Antibody substitutions against Cmr5

The target is the CRISPR type III-B/RAMP module-associated protein Cmr5, from Chloroflexota.

Target sequence: MQTLDQQYSATAYTQVLAIKKEKDYKKYGAMAHKLPILIHTAGLAQALEFVQSRGEPIQKRLIEHLAVTIGQGNTETLLQTVRNTSLSGYIRLTRQILAALLWYKRFAQSILDVDVTEAAGKDEVLS

Starting antibody Fv, with heavy (HC) and light (LC) chains each numbered sequentially: VH: QVQLVQSGAEVKKPGASVKVSCKAFGYTFTKHAIHWVRQAPGQGLEWVGWIYPKYGVTNYAQKFQGRVTMTRDTSISTAYMELSRLRSDDTAVYYCARLSIEIQGLDIWGQGTMVTVSS VL: DIQMTQSPSSVSASVGDRVTIACRASESVYIFLNWYQQRPGKAPQLLIYAASSLQSGVPSRFSGSGSGTDFTLTINSLQPEDFATYYCQQNYVLTVTFGGGTKLEIK

A model of the two together, with the target as the first chain:
Amino acid sequence: MQTLDQQYSATAYTQVLAIKKEKDYKKYGAMAHKLPILIHTAGLAQALEFVQSRGEPIQKRLIEHLAVTIGQGNTETLLQTVRNTSLSGYIRLTRQILAALLWYKRFAQSILDVDVTEAAGKDEVLS
Amino acid sequence: QVQLVQSGAEVKKPGASVKVSCKAFGYTFTKHAIHWVRQAPGQGLEWVGWIYPKYGVTNYAQKFQGRVTMTRDTSISTAYMELSRLRSDDTAVYYCARLSIEIQGLDIWGQGTMVTVSS
Amino acid sequence: DIQMTQSPSSVSASVGDRVTIACRASESVYIFLNWYQQRPGKAPQLLIYAASSLQSGVPSRFSGSGSGTDFTLTINSLQPEDFATYYCQQNYVLTVTFGGGTKLEIK
């Protein structure tokens, strides 16, 4: 049985590698760097909703990938779980999403060539 | 030139372990995953697993989970595959191959390492 | 795991013939399918990536087609060096799988 971190890292690698073929992959990479900050400042539910309402399609795909990575299936299921879970469940989901995002940030840098400096660049969906 | 060079042939007894090395030349080692693929005599290709060298992230085929360990040393651009508790049906040529991040295919293959397991 | 089924398992053909080799995935792999050629005693070599893109240095007589679950490798005007074993390989999910191979023999 692999650890959750081992499962998260392997899943994140595969998802981010596939994104490299997309036209706007740099925007996905930028969101991978920004989303942890949004979660820490606004909370999990608010950060996810903001990306879903204001994000470009490629940025929303990050939310879908995170849902898959942590075992929530898809974005709709993840959002439903976030809205309906207990306080302890909410804290657990936040920890899981942040743990998965650590790998998405790493692969955004190493696979997509997007670092923190480039993430602060011109194409901010949340600016 | 881009190439992968593997360690030499190994003869092992059942129950032993083997560690095969794969040294990369001519490209940024940490940017591309290394896959390990084996081929028993007269048989097809069987995927063993991959390692992403920058972070040491691995994924193994279920068949090998618990018996295989893939590692790397980024200072010498070398990947390793260790297979433990060997048995006769592990006799195969073991290849390392680079997954090109750009085309997402195994575009560079090592020469192969014959591992023979016999009593 | 996604199962990759190749057909036929072997085929006999003559120099100059046109040969097609099929590969079927147990579930959609979209275009994330590669083809490899392996000559006897040699390591495999990448022929086609992303279902239909030719790897650098591969002759234009090789072509790939398909998406989803059904894929085809076509070799036009066979040459003596094309007698080898061909493998498809999906690269869509975490676990990589190869087809069982198709051995192309001289008639």

Every structure and outcome here reflects a computer prediction of the interface, and none is a laboratory measurement.

1. Q: Does HC Y55F + HC Q104G cost us any binding relative to the starting design? A: No, predicted binding improves, and this candidate becomes the template for further substitutions. In CDR-H2, HC Phe55 keeps the tyrosine's contacts with target Trp103, Arg106 and Phe107 and adds Ser110, so this largely aromatic patch seems not to need the hydroxyl. In CDR-H3, HC Gly104 gives up the glutamine's hydrogen bond to the backbone of target Leu17 and only grazes Lys21, while HC Ile101 loses target Ile111. The two substitutions come together, so neither can take the credit from this candidate.

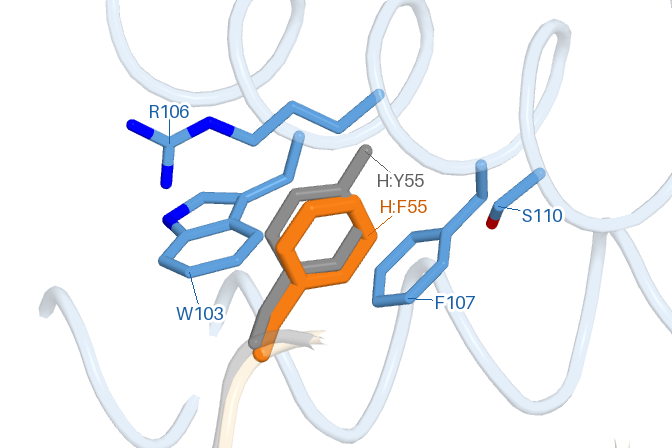
HC Y55F beside target Trp103, Arg106, Phe107 and Ser110, with the old side chain gray, the new one orange and target residues blue. In every panel, a dashed line is a polar contact in that particular model; a bond that most other predictions lack is treated as absent in the text.

2. Q: How does LC I31D change affinity for the target? A: It is predicted to raise it, and the substitution joins the template. LC Ile31, in CDR-L1, has no consistent partner, whereas aspartate forms a salt bridge with target Lys21. The gain probably comes from replacing an idle hydrophobic side chain with a charge that complements the lysine.

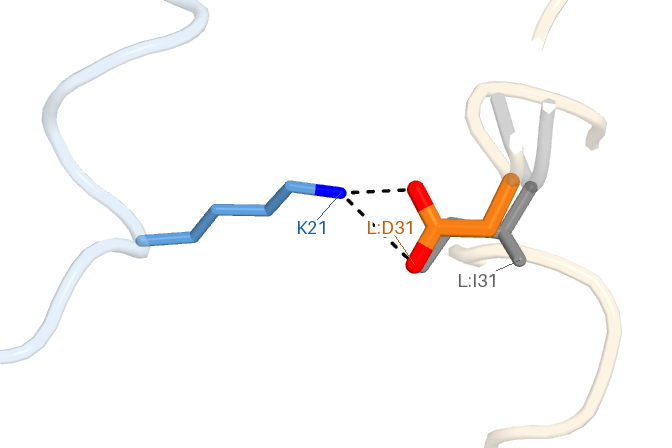
LC I31D beside target Lys21.

3. Q: In what direction, if any, would HC K31Y + HC I101W move binding? A: Sharply downward in the prediction, so the template stays. HC Lys31, in CDR-H1, forms a salt bridge with target Asp113, and HC Ile101 rests against target Leu17. The candidate cannot be placed reliably on the target, so its contacts are unknown. Losing the positive charge, crowding the interface with tryptophan, or both could be responsible.

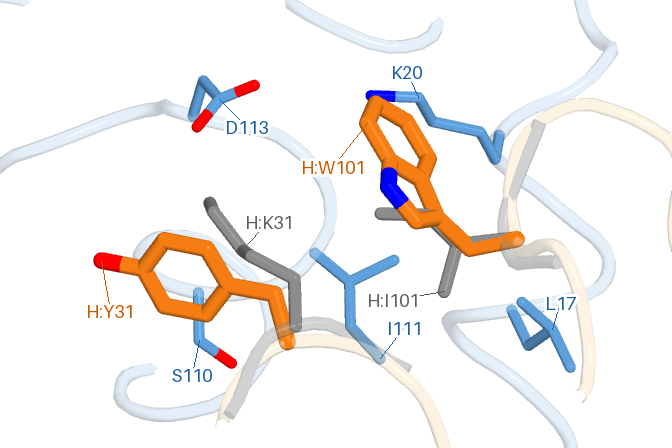
HC K31Y + HC I101W laid onto the template's pose, with target Leu17, Lys20, Ser110, Ile111 and Asp113.

4. Q: If LC D31E were the only difference from the template, would binding remain the same? A: No, it is expected to decrease greatly, and aspartate stays. Glutamate keeps the negative charge but loses the salt bridge to target Lys21 and finds no other lasting partner. Its extra methylene may put the carboxylate in the wrong place, which suggests that length matters here as well as charge.

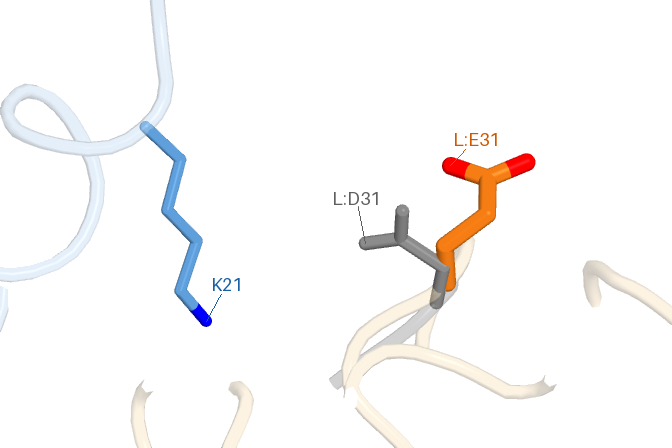
LC D31E beside target Lys21.

5. Q: What happens to binding when the antibody carries HC Y52F + HC V57A? A: Modelled binding deteriorates, and the pair is dropped. Both positions lie in CDR-H2. HC Phe52 still meets target Tyr13, Phe107 and Ile111, but touches Ser110 without the tyrosine's hydrogen bond. HC Val57 sits against target Ser9 and Trp103, whereas the smaller alanine only brushes Ser9 and Phe107. Either loss could matter, and this candidate does not separate them.

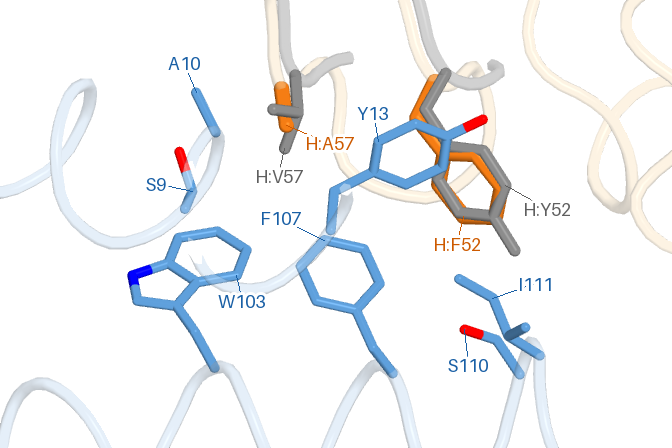
HC Y52F + HC V57A among target Ser9, Tyr13, Trp103, Phe107, Ser110 and Ile111.

6. Q: Should I expect LC Y92F to boost binding? A: No, expect a steep decline; the template keeps tyrosine. LC Tyr92, in CDR-L3, makes only a glancing contact with target Thr14, yet removing its hydroxyl leaves no dependable model of the complex. So slight a contact does not explain so large an effect.

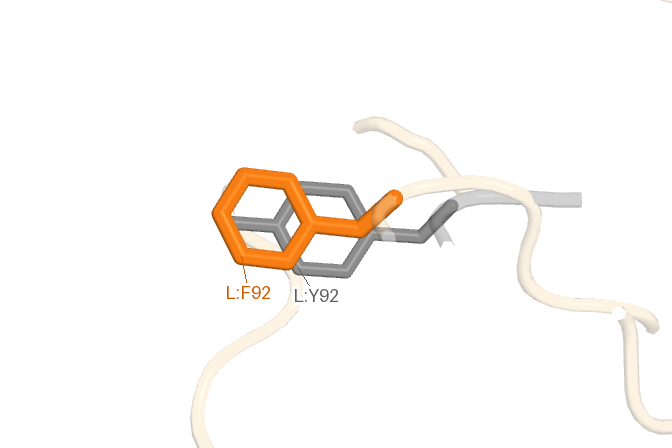
LC Y92F, with no target residue close enough to be drawn.

7. Q: Does HC W50Q cost us anything in binding? A: Yes, much of the predicted binding is lost, and the candidate is set aside. HC Trp50, in CDR-H2, lies against target Ala10 and Tyr13. With glutamine there, the antibody's placement becomes uncertain. A flexible polar side chain is probably a poor replacement for a broad ring covering a methyl group and an aromatic side chain.

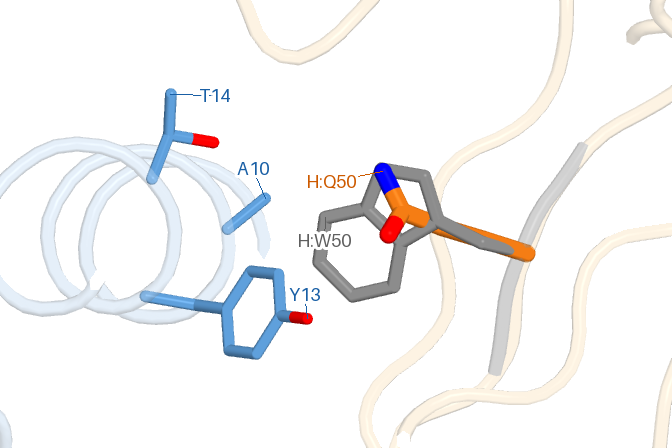
HC W50Q laid onto the template's pose, with target Ala10, Tyr13 and Thr14.

8. Q: How does HC Y52I change affinity for the target? A: It lowers computed affinity greatly, so tyrosine stays. HC Tyr52 nestles among target Tyr13, Phe107 and Ile111 and hydrogen bonds to Ser110. The isoleucine candidate yields no trustworthy bound arrangement. Hydrophobicity alone seems insufficient, perhaps because a branched side chain cannot match the reach and flat face of the ring.

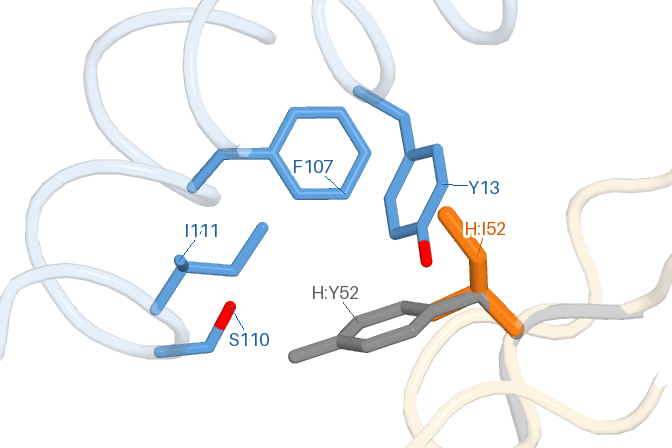
HC Y52I laid onto the template's pose, with target Tyr13, Phe107, Ser110 and Ile111.

9. Q: In what direction, if any, would HC V57L + LC V93Q move binding? A: Far downward, by prediction, and neither substitution is kept. In the template, HC Val57 contacts target Ser9 and Trp103, while LC Val93, in CDR-L3, skims target Thr14. The candidate's position is too uncertain to assign contacts. Both replacements are longer than valine and might crowd their surroundings, but the loss cannot be pinned on either.

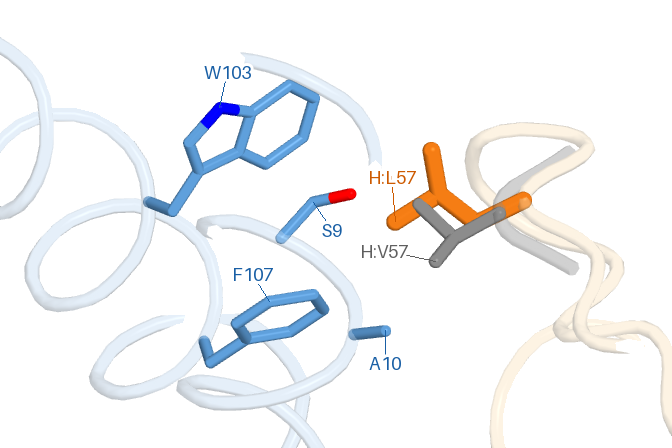
HC V57L beside target Ser9, Ala10, Trp103 and Phe107.

10. Q: If HC W50F were the only difference from the template, would binding remain the same? A: Yes, it is predicted to remain about the same, and the template keeps tryptophan. Phenylalanine loses the contact with target Ala10 but holds on to Tyr13. Set beside the glutamine result, this suggests that an aromatic ring against target Tyr13 is the main need at this position.

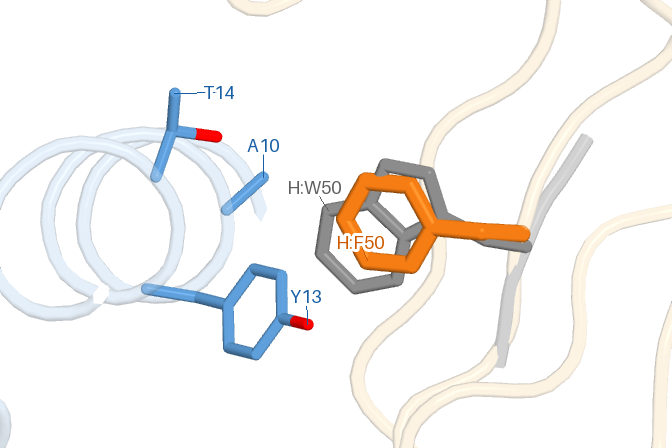
HC W50F beside target Ala10, Tyr13 and Thr14.

11. Q: What happens to binding when the antibody carries LC F32I? A: Computed binding stays roughly level, and the template is unchanged. LC Phe32, in CDR-L1, leans on target Ala18 and Lys21, whereas isoleucine scarcely reaches Lys21. LC Leu94 also loses its contact with target Thr11. These contacts appear to contribute little.

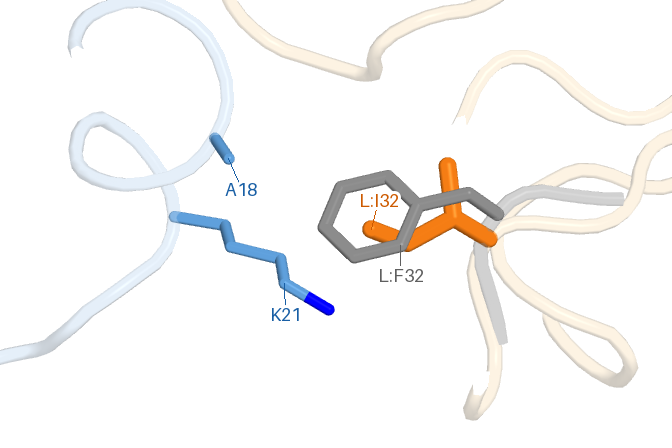
LC F32I beside target Ala18 and Lys21.

12. Q: Should I expect HC I101F to boost binding? A: No, a large decline is predicted, and isoleucine stays. HC Ile101 touches target Leu17, and with phenylalanine no convincing complex emerges. Both side chains are hydrophobic, so the likelier problem is the ring's bulk and rigid shape. This also makes the tryptophan in candidate 3 suspect, without clearing HC K31Y.

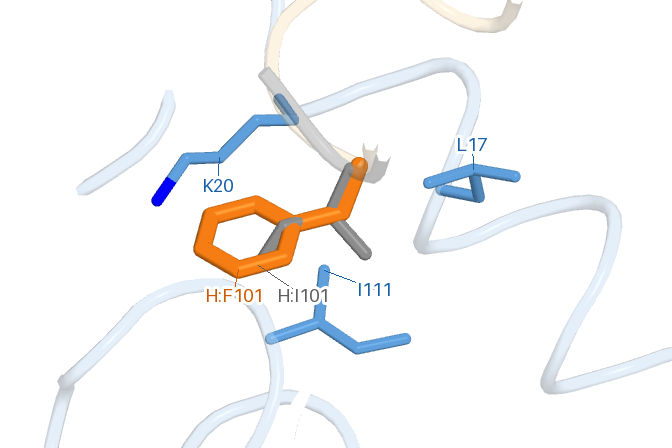
HC I101F laid onto the template's pose, with target Leu17, Lys20 and Ile111.

13. Q: Does LC V93G cost us anything in binding? A: No, it gains predicted binding and is carried into the template. Valine and glycine both make only marginal contact with target Thr14, so the contacts do not explain the gain. Glycine allows backbone angles that valine resists and might let CDR-L3 settle more comfortably, but that is conjecture.

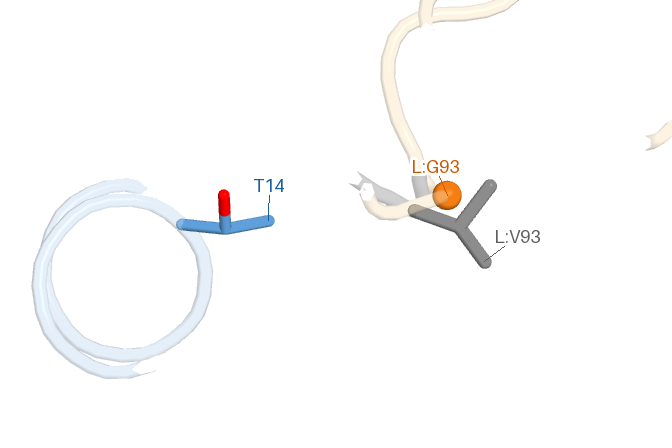
LC V93G beside target Thr14.

14. Q: How does HC G104Q change affinity for the target? A: It raises modelled affinity, and the starting glutamine returns to the template. HC Gly104 has no lasting contact at this stage. Glutamine restores the hydrogen bond to the backbone of target Leu17 and lies along Leu17 and Lys21, which plausibly accounts for the gain. It also suggests that HC Y55F drives the improvement in candidate 1, although the light chains differ between the two comparisons.

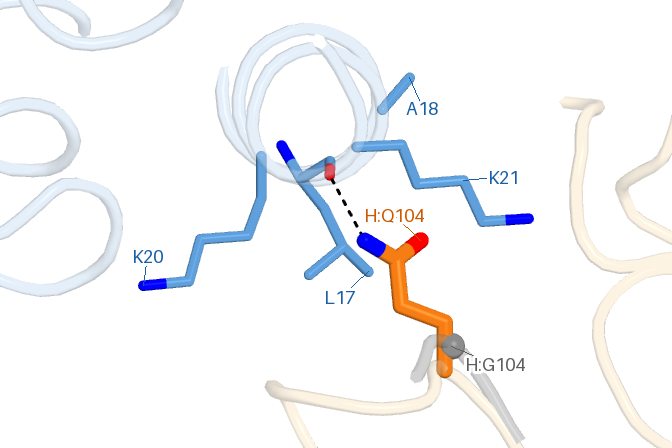
HC G104Q beside target Leu17, Ala18, Lys20 and Lys21.

15. Q: In what direction, if any, would HC Y52H move binding? A: The prediction moves steeply downward, and the candidate is dropped. In this template, HC Tyr52 contacts target Tyr13, Phe107 and Ser110, with a hydrogen bond to the serine. Histidine retains only Tyr13, and HC Phe55 also loses target Ser110. The smaller, more polar ring seems unable to span the two target helices that carry these residues.

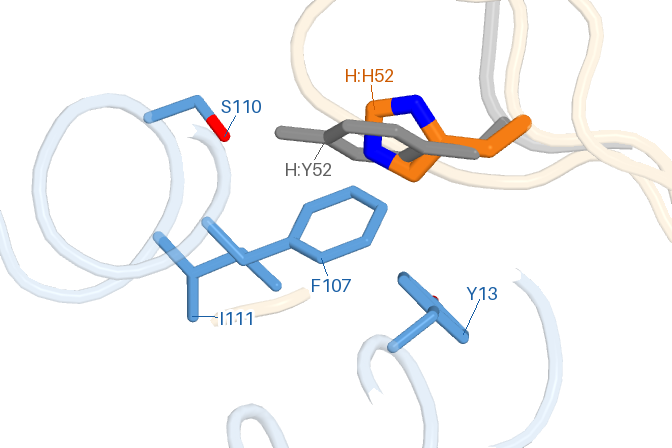
HC Y52H among target Tyr13, Phe107, Ser110 and Ile111.

16. Q: If HC W50Y + HC I101Y were the only differences from the template, would binding remain the same? A: No, it is expected to decrease, and the template stays. HC Tyr50 keeps target Tyr13 but loses Ala10. HC Ile101 now rests on target Ile111, whereas tyrosine there meets Lys20 instead. Elsewhere, HC Lys31 gains a salt bridge with target Asp113, and LC Leu94 trades target Ala10 for Thr14. Earlier results with rings cast more suspicion on HC position 101, but neither substitution is isolated.

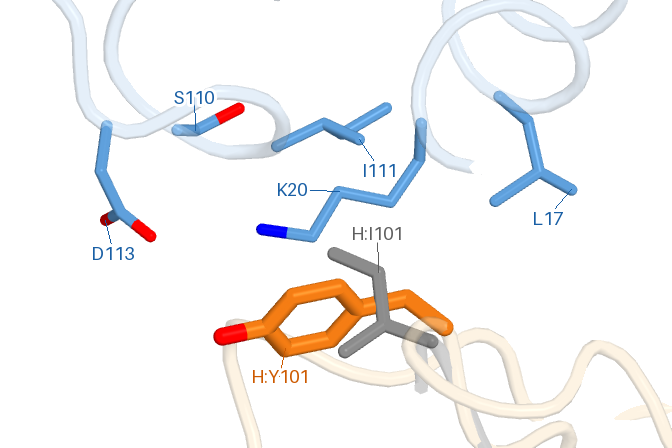
HC I101Y among target Leu17, Lys20, Ser110, Ile111 and Asp113.

17. Q: What happens to binding when the antibody carries HC Y52F by itself? A: Predicted binding stays about level, and the template keeps tyrosine. Phenylalanine loses the hydrogen bond to target Ser110 but still contacts Tyr13, Phe107 and Ser110. The ring therefore seems to matter more than the hydroxyl. That points to HC V57A as the likelier cause of the decline in candidate 5, though that comparison uses an earlier template.

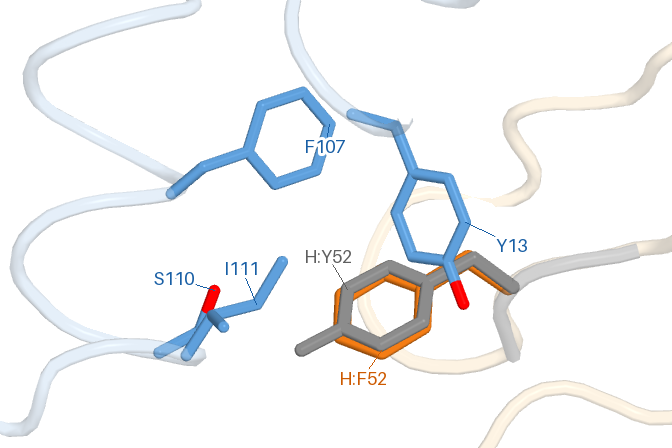
HC Y52F among target Tyr13, Phe107, Ser110 and Ile111.

The best design overall is candidate 14, which differs from the start by HC Y55F + LC I31D + LC V93G. It is predicted to bind far better than the start, and its interface is modelled with confidence.

Final sequence: VH: QVQLVQSGAEVKKPGASVKVSCKAFGYTFTKHAIHWVRQAPGQGLEWVGWIYPKFGVTNYAQKFQGRVTMTRDTSISTAYMELSRLRSDDTAVYYCARLSIEIQGLDIWGQGTMVTVSS VL: DIQMTQSPSSVSASVGDRVTIACRASESVYDFLNWYQQRPGKAPQLLIYAASSLQSGVPSRFSGSGSGTDFTLTINSLQPEDFATYYCQQNYGLTVTFGGGTKLEIK

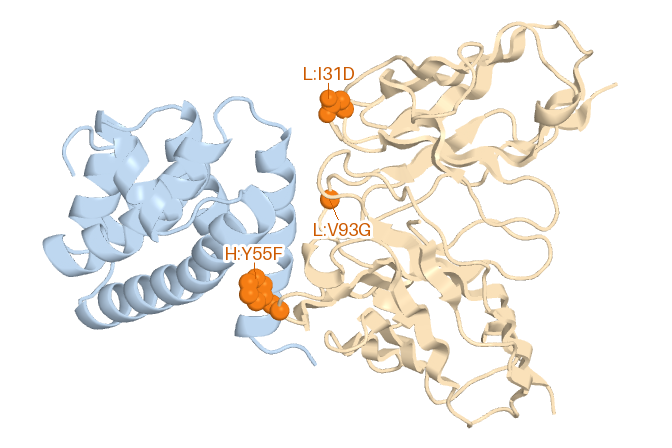
The whole final complex, with the target pale blue, the antibody pale orange and the side chains that differ from the start as orange spheres.

Against this helical face of Cmr5, the predictions favor an aromatic core in CDR-H2. HC position 50 does best with tryptophan or phenylalanine against target Tyr13, and HC position 52 with tyrosine or phenylalanine spanning target Tyr13, Phe107 and Ser110. HC Phe55 appears to suit the patch around target Trp103, Arg106 and Phe107. Valine is the safest choice at HC position 57, although its alternatives appear only in paired substitutions.

Around target Leu17 and Lys21, the predictions favor well-placed polar groups: HC Gln104 for the backbone hydrogen bond and LC Asp31 for the salt bridge. They also prefer isoleucine at HC position 101 and, for reasons the contacts do not reveal, LC Tyr92 and LC Gly93. LC position 32 accepts either phenylalanine or isoleucine.

The predictions argue against glutamine at HC position 50, isoleucine or histidine at HC position 52, aromatic rings at HC position 101, and the seemingly conservative LC D31E and LC Y92F.